User: The target is a four helix bundle protein from candidate phyla bacteria, possibly just one domain of it, and the binder is a nanobody.

Target: MESYKKLTTYILATIIFDLTIVFCRRWIDPKSRTTDQMIQAARSGKQNIAEGASVQSLESYIKLLGVTEGSQRELAADFEDFLRQRKLPIWEKDNPGVRRFRKFRAIWLKPNQPNTPNLPNSPVEAANMLLTFCQMETFLLKRQIEALKDKFVREGGFRENLFKKRLDYRHKTGTIQKAL

Starting nanobody: QVQLQESGGGLVAAGGSLRLSCAASGNTRNIIEMGWYRQAPGKERELVASIYLSGVTNYADSVKGRFTISRDNAKNTVYLAMASLKPEDTAVYYCAAKELPNVSVENIFAPNPIYWGQGTQVTVSS

In silico complex, binder last:
Amino acid sequence: MESYKKLTTYILATIIFDLTIVFCRRWIDPKSRTTDQMIQAARSGKQNIAEGASVQSLESYIKLLGVTEGSQRELAADFEDFLRQRKLPIWEKDNPGVRRFRKFRAIWLKPNQPNTPNLPNSPVEAANMLLTFCQMETFLLKRQIEALKDKFVREGGFRENLFKKRLDYRHKTGTIQKAL
Amino acid sequence: QVQLQESGGGLVAAGGSLRLSCAASGNTRNIIEMGWYRQAPGKERELVASIYLSGVTNYADSVKGRFTISRDNAKNTVYLAMASLKPEDTAVYYCAAKELPNVSVENIFAPNPIYWGQGTQVTVSS
């Protein structure tokens, strides 16, 4: 299994993608441009995590994860718009439903948990659940990006590390040659 | 609620190919994953391949590169193309469909229900 498939951000992005497809089938016109836009945002988020894991450069990886974060924020706005346009409440973080949805992180975002959470019966509950998951994904992506930025500061960038490796090679081979 | 009908099993020589089909009927609008499991005599049922509504696929390590799962959503049908068959692939192959039902909010973490077909025999001769 590819190592990125074990990332909590990838697992949650995949769940959001599958649930967004089901959400759109139940509560949005299947021919609507909104359906295509929501599904593409969810797909793009997942795919950019996979692509980012294969790049050699920390700078490129951070950039791709930034694109994923943008896609998830776009999708979150789509669920907020769904609720607002239907005069349905957007639940606050202290809402018991939101607290229940957030327990999902502890239960389901482990590599060996293959089940997809079920969607609630009502559109207000389902949209607030997916909104909550998008917000969790955005939070996790921000943490992942900051960890990669910290690694970049400690270890330097691709070009900087190539320069350091070239310098180390000259130092070691020069020292070894003279000592012999 | 959901009925699964397998077809395409049979006897084939080692190195040969088969294509299994599974048609879903009934109330299929909530199916999020379809796939194939197999059970050899004296062994536990194991996942062979599955395909999610999103198009994401999973394969058992023992069949990667030899088997391909595909889906025709218009017909609610999944296919398993099996190539380079080995005697070890001999088993009853079961179609399975995983549902994402409408639930009350307290049941969002309940396991997804699974529907099973009756199975089709695949026999690979040496």

Where is the site?

Expert: The nanobody's CDR1 and CDR2 mainly face a target helix carrying Asp18, Val22 and Arg26. CDR3 follows the target loop from Pro114 to Asn121 and reaches a helical patch around Phe101 and Phe104. Numbering is sequential along each chain, with no antibody scheme. Every structure and binding outcome here is a computed prediction, not a measurement.

User: Taking the best design so far as the parent each time, what does I32T+Y52F do?

Expert: The predicted effect is neutral. In CDR1, Ile32 rests against target Thr116, while the smaller threonine only grazes Val22 and Arg26. In CDR2, Phe52 sits against target Asp18 and Ile21, closer than the tyrosine does. Loss and gain may cancel, and the parent stays.

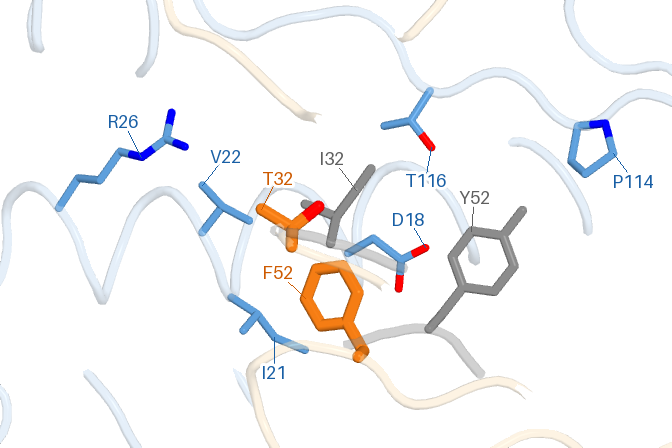
I32T and Y52F near target Asp18, Ile21, Val22 and Thr116, with old side chains gray, new ones orange and target residues blue. The close-ups each come from a single predicted structure, whose polar contacts are dashed; the text counts only contacts that most of the models share.

User: What about P101L+N102P in CDR3?

Expert: The predicted effect is positive, making this the parent. Leu101 keeps proline's contact with target Asn118 and adds a backbone hydrogen bond to it, plausibly because leucine has the backbone NH that proline lacks. Pro102 stays against target Asn121 but gives up asparagine's bond to Arg26. Neither change can be credited alone.

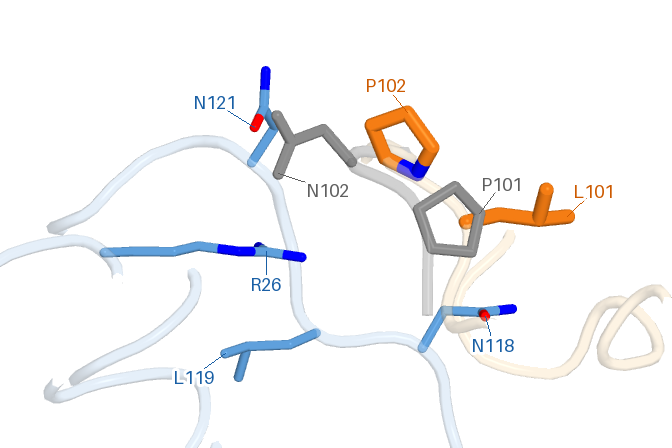
P101L and N102P beside target Arg26, Asn118 and Asn121.

User: And P102N+N112G?

Expert: Here the predicted effect is negative. Asn102 recovers its bond to target Arg26, but Gly112 loses the hydrogen bonds that Asn112 makes with target Asn115, Thr116 and Asn118. Releasing that loop probably costs more than the recovered bond returns.

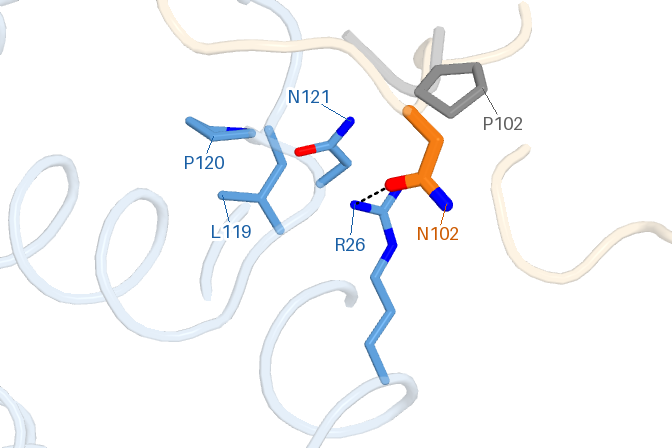
P102N with target Arg26, Pro120 and Asn121.

User: How does S54L+V103E fare?

Expert: Its predicted effect is strongly negative, with no reliable placement on the target. The parent's Ser54 hydrogen-bonds to target Asp18, which a leucine side chain cannot do. Val103 lies against target Asn118 and pairs backbones with Asn121, where a charge may fit poorly.

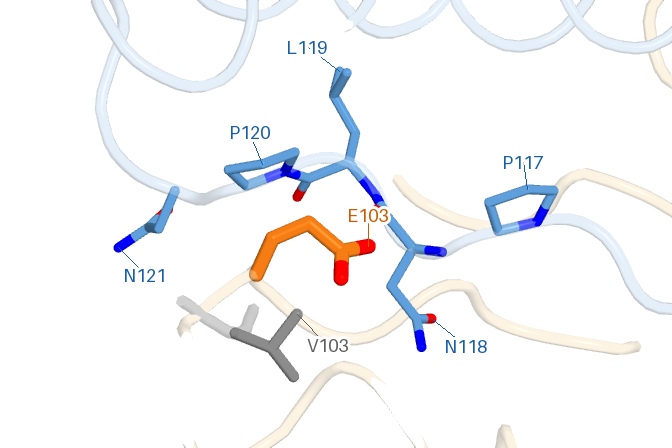
V103E overlaid on the parent's pose, near target Asn118 and Asn121.

User: S54D+L100I+P111D?

Expert: The predicted effect is strongly negative, and the nanobody shifts. Asp54 leaves target Asp18 for Ile39, perhaps because the acids repel. Ile100 keeps leucine's contacts with target Leu19 and Val22 but loses Thr116. Asp111, like the proline it replaces, only skims the target loop.

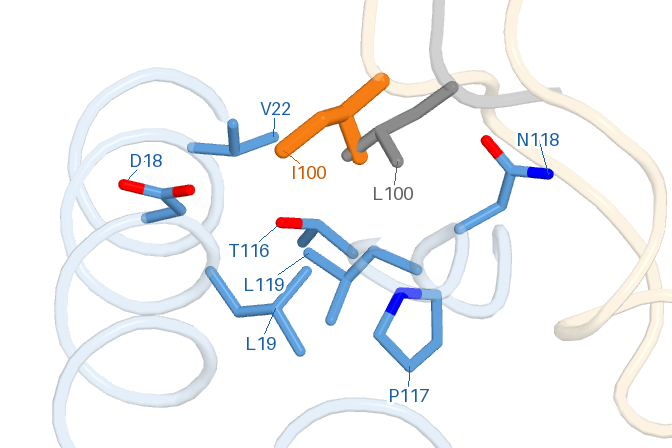
L100I among target Leu19, Val22, Thr116 and Asn118.

User: What happens with E99G+S104G+F109W?

Expert: A large negative effect is predicted, and no dependable complex emerges. The parent's Glu99 and Ser104 hardly reach the target, but glycines could loosen CDR3. Phe109 nestles against target Phe104, Trp108 and Pro117, where tryptophan may be too bulky.

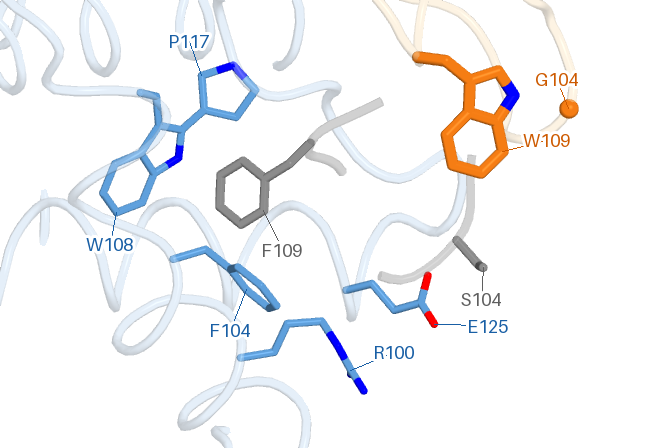
F109W and S104G overlaid on the parent's pose, near target Phe104, Trp108 and Glu125.

User: And S104G+I108K?

Expert: The predicted effect is again strongly negative, leaving the pose uncertain. The parent's Ile108 sits among target Phe101, Pro120 and Met129, a greasy setting ill suited to lysine's charge. S104G appears in this variant and the previous one, so it may also contribute.

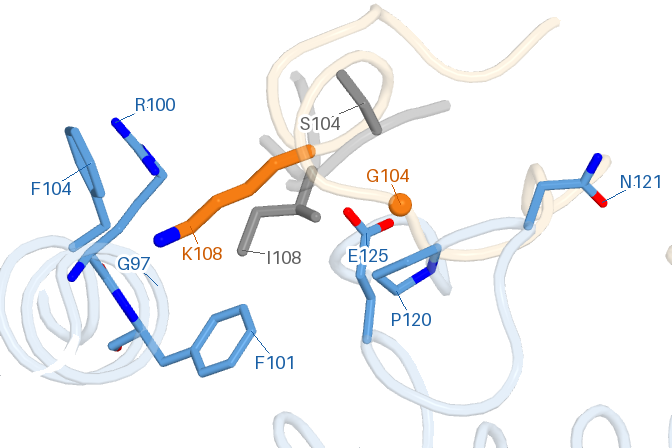
I108K and S104G overlaid on the parent's pose, near target Phe101, Pro120 and Glu125.

User: What does L100P+A110M give?

Expert: A strongly negative predicted effect. Pro100 still meets target Leu19 and Val22 but loses Thr116, while Met110 merely keeps alanine's backbone bond to Asn118. Binder Asn30 and Ser54 lose hydrogen bonds to target Arg26 and Asp18. Proline may reshape CDR3, which forms new backbone bonds with target Leu119.

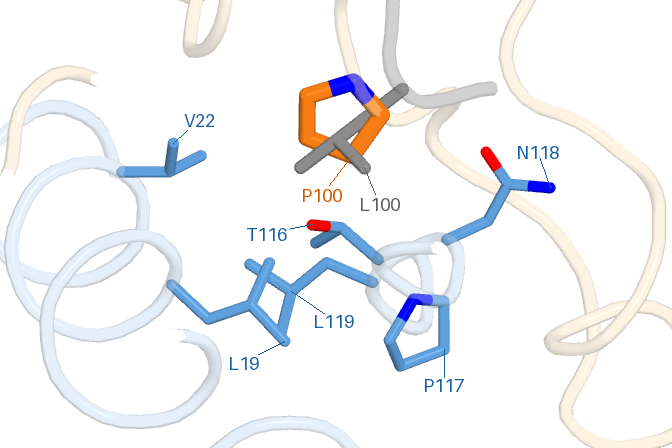
L100P beside target Leu19, Val22 and Asn118.

User: How about V103P+N112D?

Expert: The predicted effect is strongly negative, with no trustworthy pose. Proline could disrupt the backbone pairing of Val103 with target Asn121. Aspartate resembles Asn112 in shape, but its side chain cannot donate a hydrogen bond to the target loop.

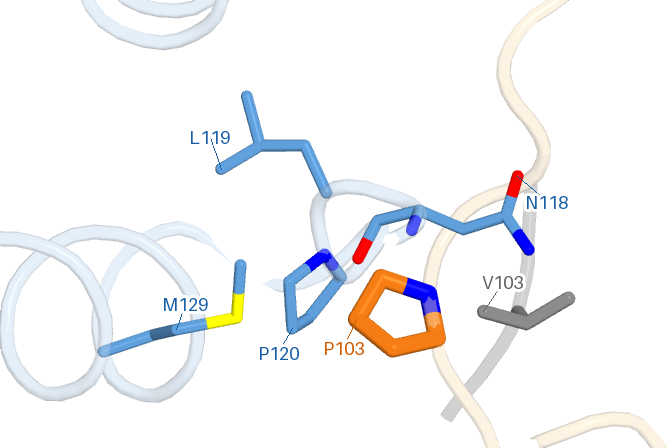
V103P overlaid on the parent's pose, near target Asn118 and Pro120.

User: I32V+F109L+N112W?

Expert: For this variant the predicted effect is strongly negative, and its position is unresolved. Ile32 is marginal in the parent. Leu109 offers target Phe104 and Trp108 no aromatic ring, and Trp112 puts bulk where a small amide bonds to the loop, so these two seem likelier causes.

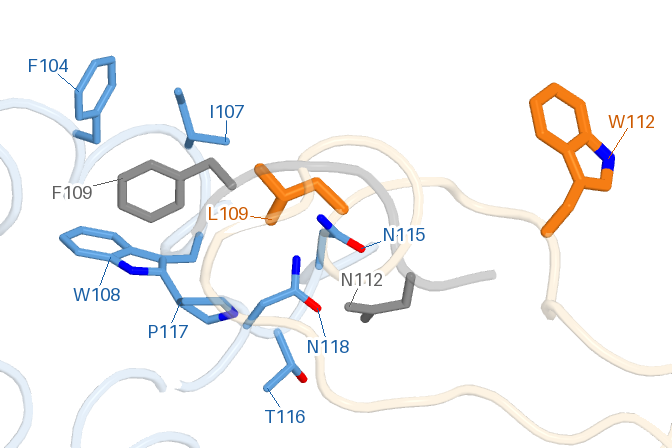
F109L and N112W overlaid on the parent's pose, near target Phe104, Trp108, Thr116 and Asn118.

User: What about N30I+L53H+V56Q?

Expert: The predicted effect is large and negative. Ile30 trades asparagine's bond to target Arg26 for contact with Val22. In CDR2, His53 loses leucine's close fit against target Ile21, and Gln56 loses valine's against Thr14 and Lys46. Those surfaces seem to prefer nonpolar partners.

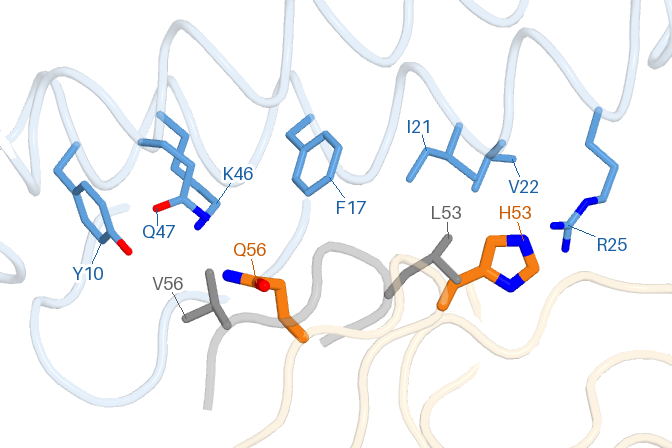
L53H and V56Q facing target Ile21, Arg25 and Lys46.

User: And L101N+N112D?

Expert: Strongly negative is the predicted effect here too, without a credible pose. Asn101 replaces the leucine lying against target Asn118, and Asp112 again removes the amide that bonds to the loop. Both changes could weaken the same attachment.

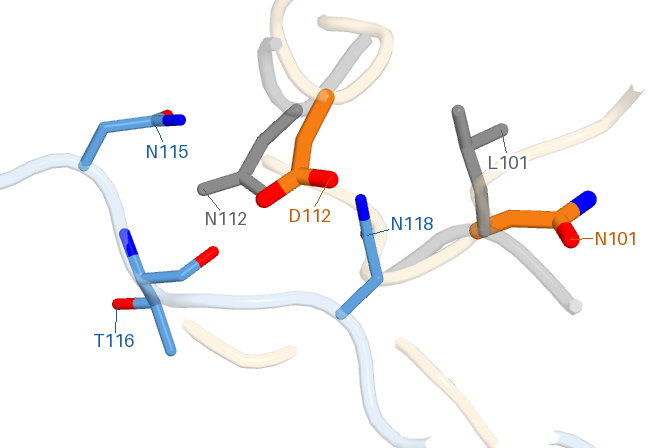
L101N and N112D overlaid on the parent's pose, near target Asn115, Thr116 and Asn118.

User: What does N30D+K98R+I108V do?

Expert: It has a positive predicted effect and becomes the parent. Asp30 turns the hydrogen bond with target Arg26 into a salt bridge. Arg98 brushes target Pro114, Asn115 and Thr116, where lysine has no lasting contact. Val108 preserves isoleucine's nonpolar contacts and backbone bonds to target Asn118. The charge pairing is a plausible contributor, though it is not isolated.

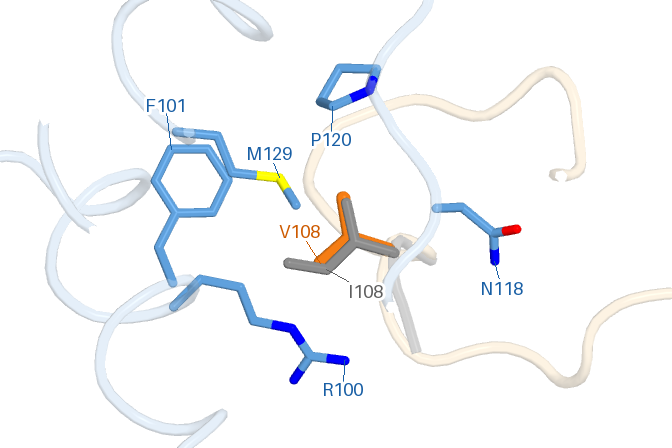
I108V among target Phe101, Asn118, Pro120 and Met129.

User: S54V+L100I+V103L?

Expert: The predicted effect is neutral, so the parent stays, although the variant sits differently. Val54 exchanges serine's bonds to target Asp18 for contact with Ile21 and Ile39. Ile100 keeps leucine's contacts and adds target Asp18 and Asn118. Leu103 pairs backbones with target Leu119 instead of Asn121. The added packing may offset the lost bonds, including binder Asp30's salt bridge.

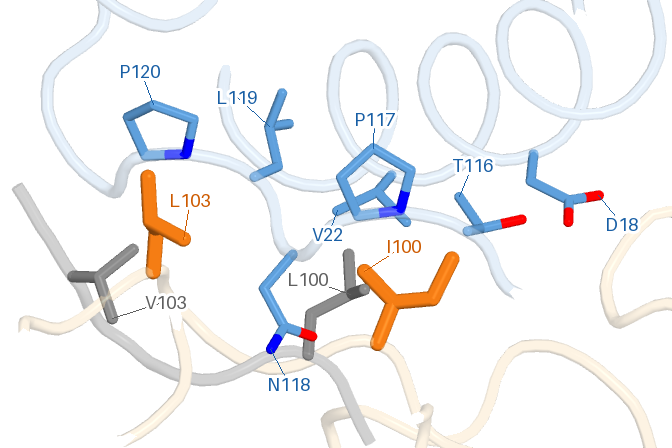
L100I and V103L near target Val22, Asn118 and Leu119.

User: How does V105M+N107I+N112R fare?

Expert: Its predicted effect is strongly negative. Met105 keeps valine's contacts with target Trp91, Phe101 and Glu125 and adds Pro120, while Ile107 is as peripheral as the asparagine. Arg112 still bonds to target Thr116 but no longer to Asn115 or Asn118, which may explain the decline.

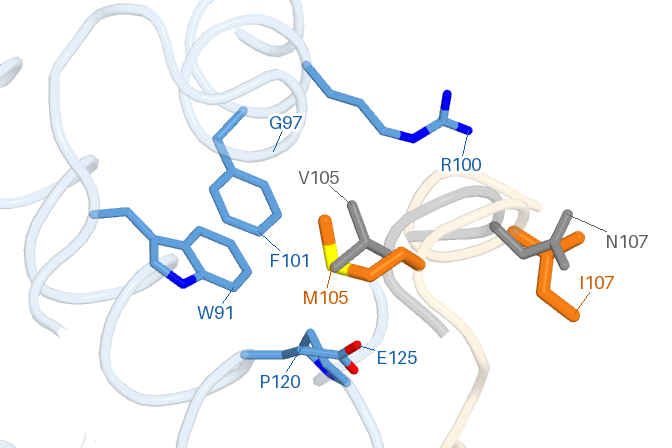
V105M and N107I near target Trp91, Arg100, Phe101 and Glu125.

User: And R29L+Y52R+N107D?

Expert: The prediction is a strongly negative effect, with no convincing placement. In the parent, Arg29 leans on target Arg26, Tyr52 lies against Asp18, and Asn107 grazes Asn118. These contacts do not reveal which change is responsible.

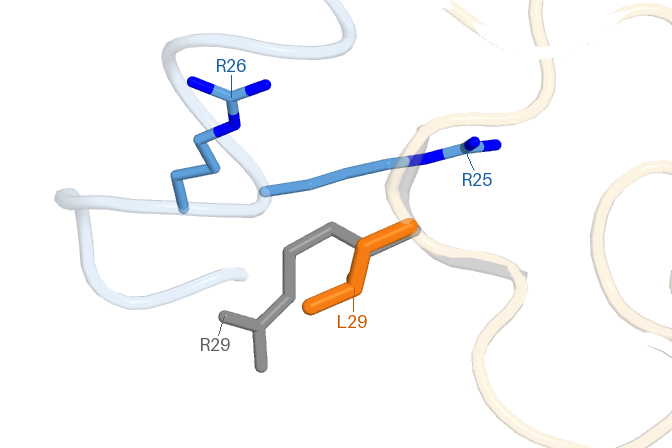
R29L overlaid on the parent's pose, beside target Arg25 and Arg26.

User: What about Y52R+E99A+P113K?

Expert: The predicted effect is positive, and this becomes the parent. Where tyrosine simply lies against target Asp18, Arg52 forms a salt bridge with it, touches Thr14 and hydrogen-bonds to Thr116, linking helix and loop. Binder positions 99 and 113 have no persistent target contact before or after, though Arg98 now hydrogen-bonds to target Asn115. Since Y52R also appears in the previous variant, that decline probably involves R29L or N107D.

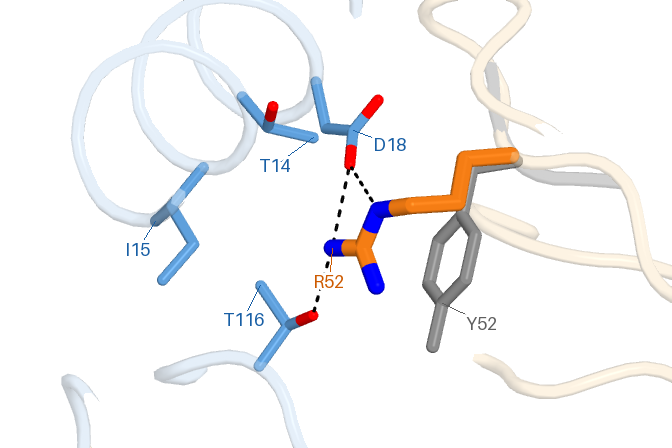
Y52R with target Thr14, Asp18 and Thr116.

User: Which design is best overall?

Expert: That last variant, carrying N30D+Y52R+K98R+E99A+P101L+N102P+I108V+P113K. Its predicted effect relative to the start is strongly positive, and its modelled interface is confident.

Final nanobody: QVQLQESGGGLVAAGGSLRLSCAASGNTRDIIEMGWYRQAPGKERELVASIRLSGVTNYADSVKGRFTISRDNAKNTVYLAMASLKPEDTAVYYCAARALLPVSVENVFAPNKIYWGQGTQVTVSS

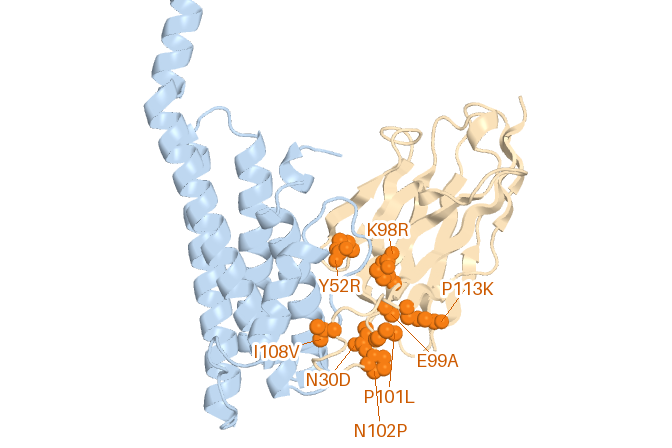
The final complex, with the target pale blue, the binder pale orange and side chains that differ from the start as orange spheres.

User: What does this target want from a binder?

Expert: The predictions favor a close hold on the target loop, especially Asn118, through backbone bonds from binder Leu101, Val108 and Ala110, with Val103 pairing to target Asn121. They favor asparagine at binder position 112, since every variant replacing it fares worse, though always alongside other changes.

On the helix, they favor complementary charges: binder Asp30 for target Arg26, and Arg52 for Asp18. Binder Ser54 also bonds to Asp18, although valine is tolerated there in one combination.

Nonpolar contacts complete the interface: binder Leu53 against target Ile21, Val56 against Thr14, leucine or isoleucine at 100 against Leu19 and Val22, valine or isoleucine at 108 against Phe101 and Met129, and Phe109 against Phe104 and Trp108.

With the caution that changes come in groups, the predictions disfavor polar or charged side chains at those nonpolar positions, an acid at binder position 54, proline at 100 or 103, new glycines in CDR3, and resizing Phe109.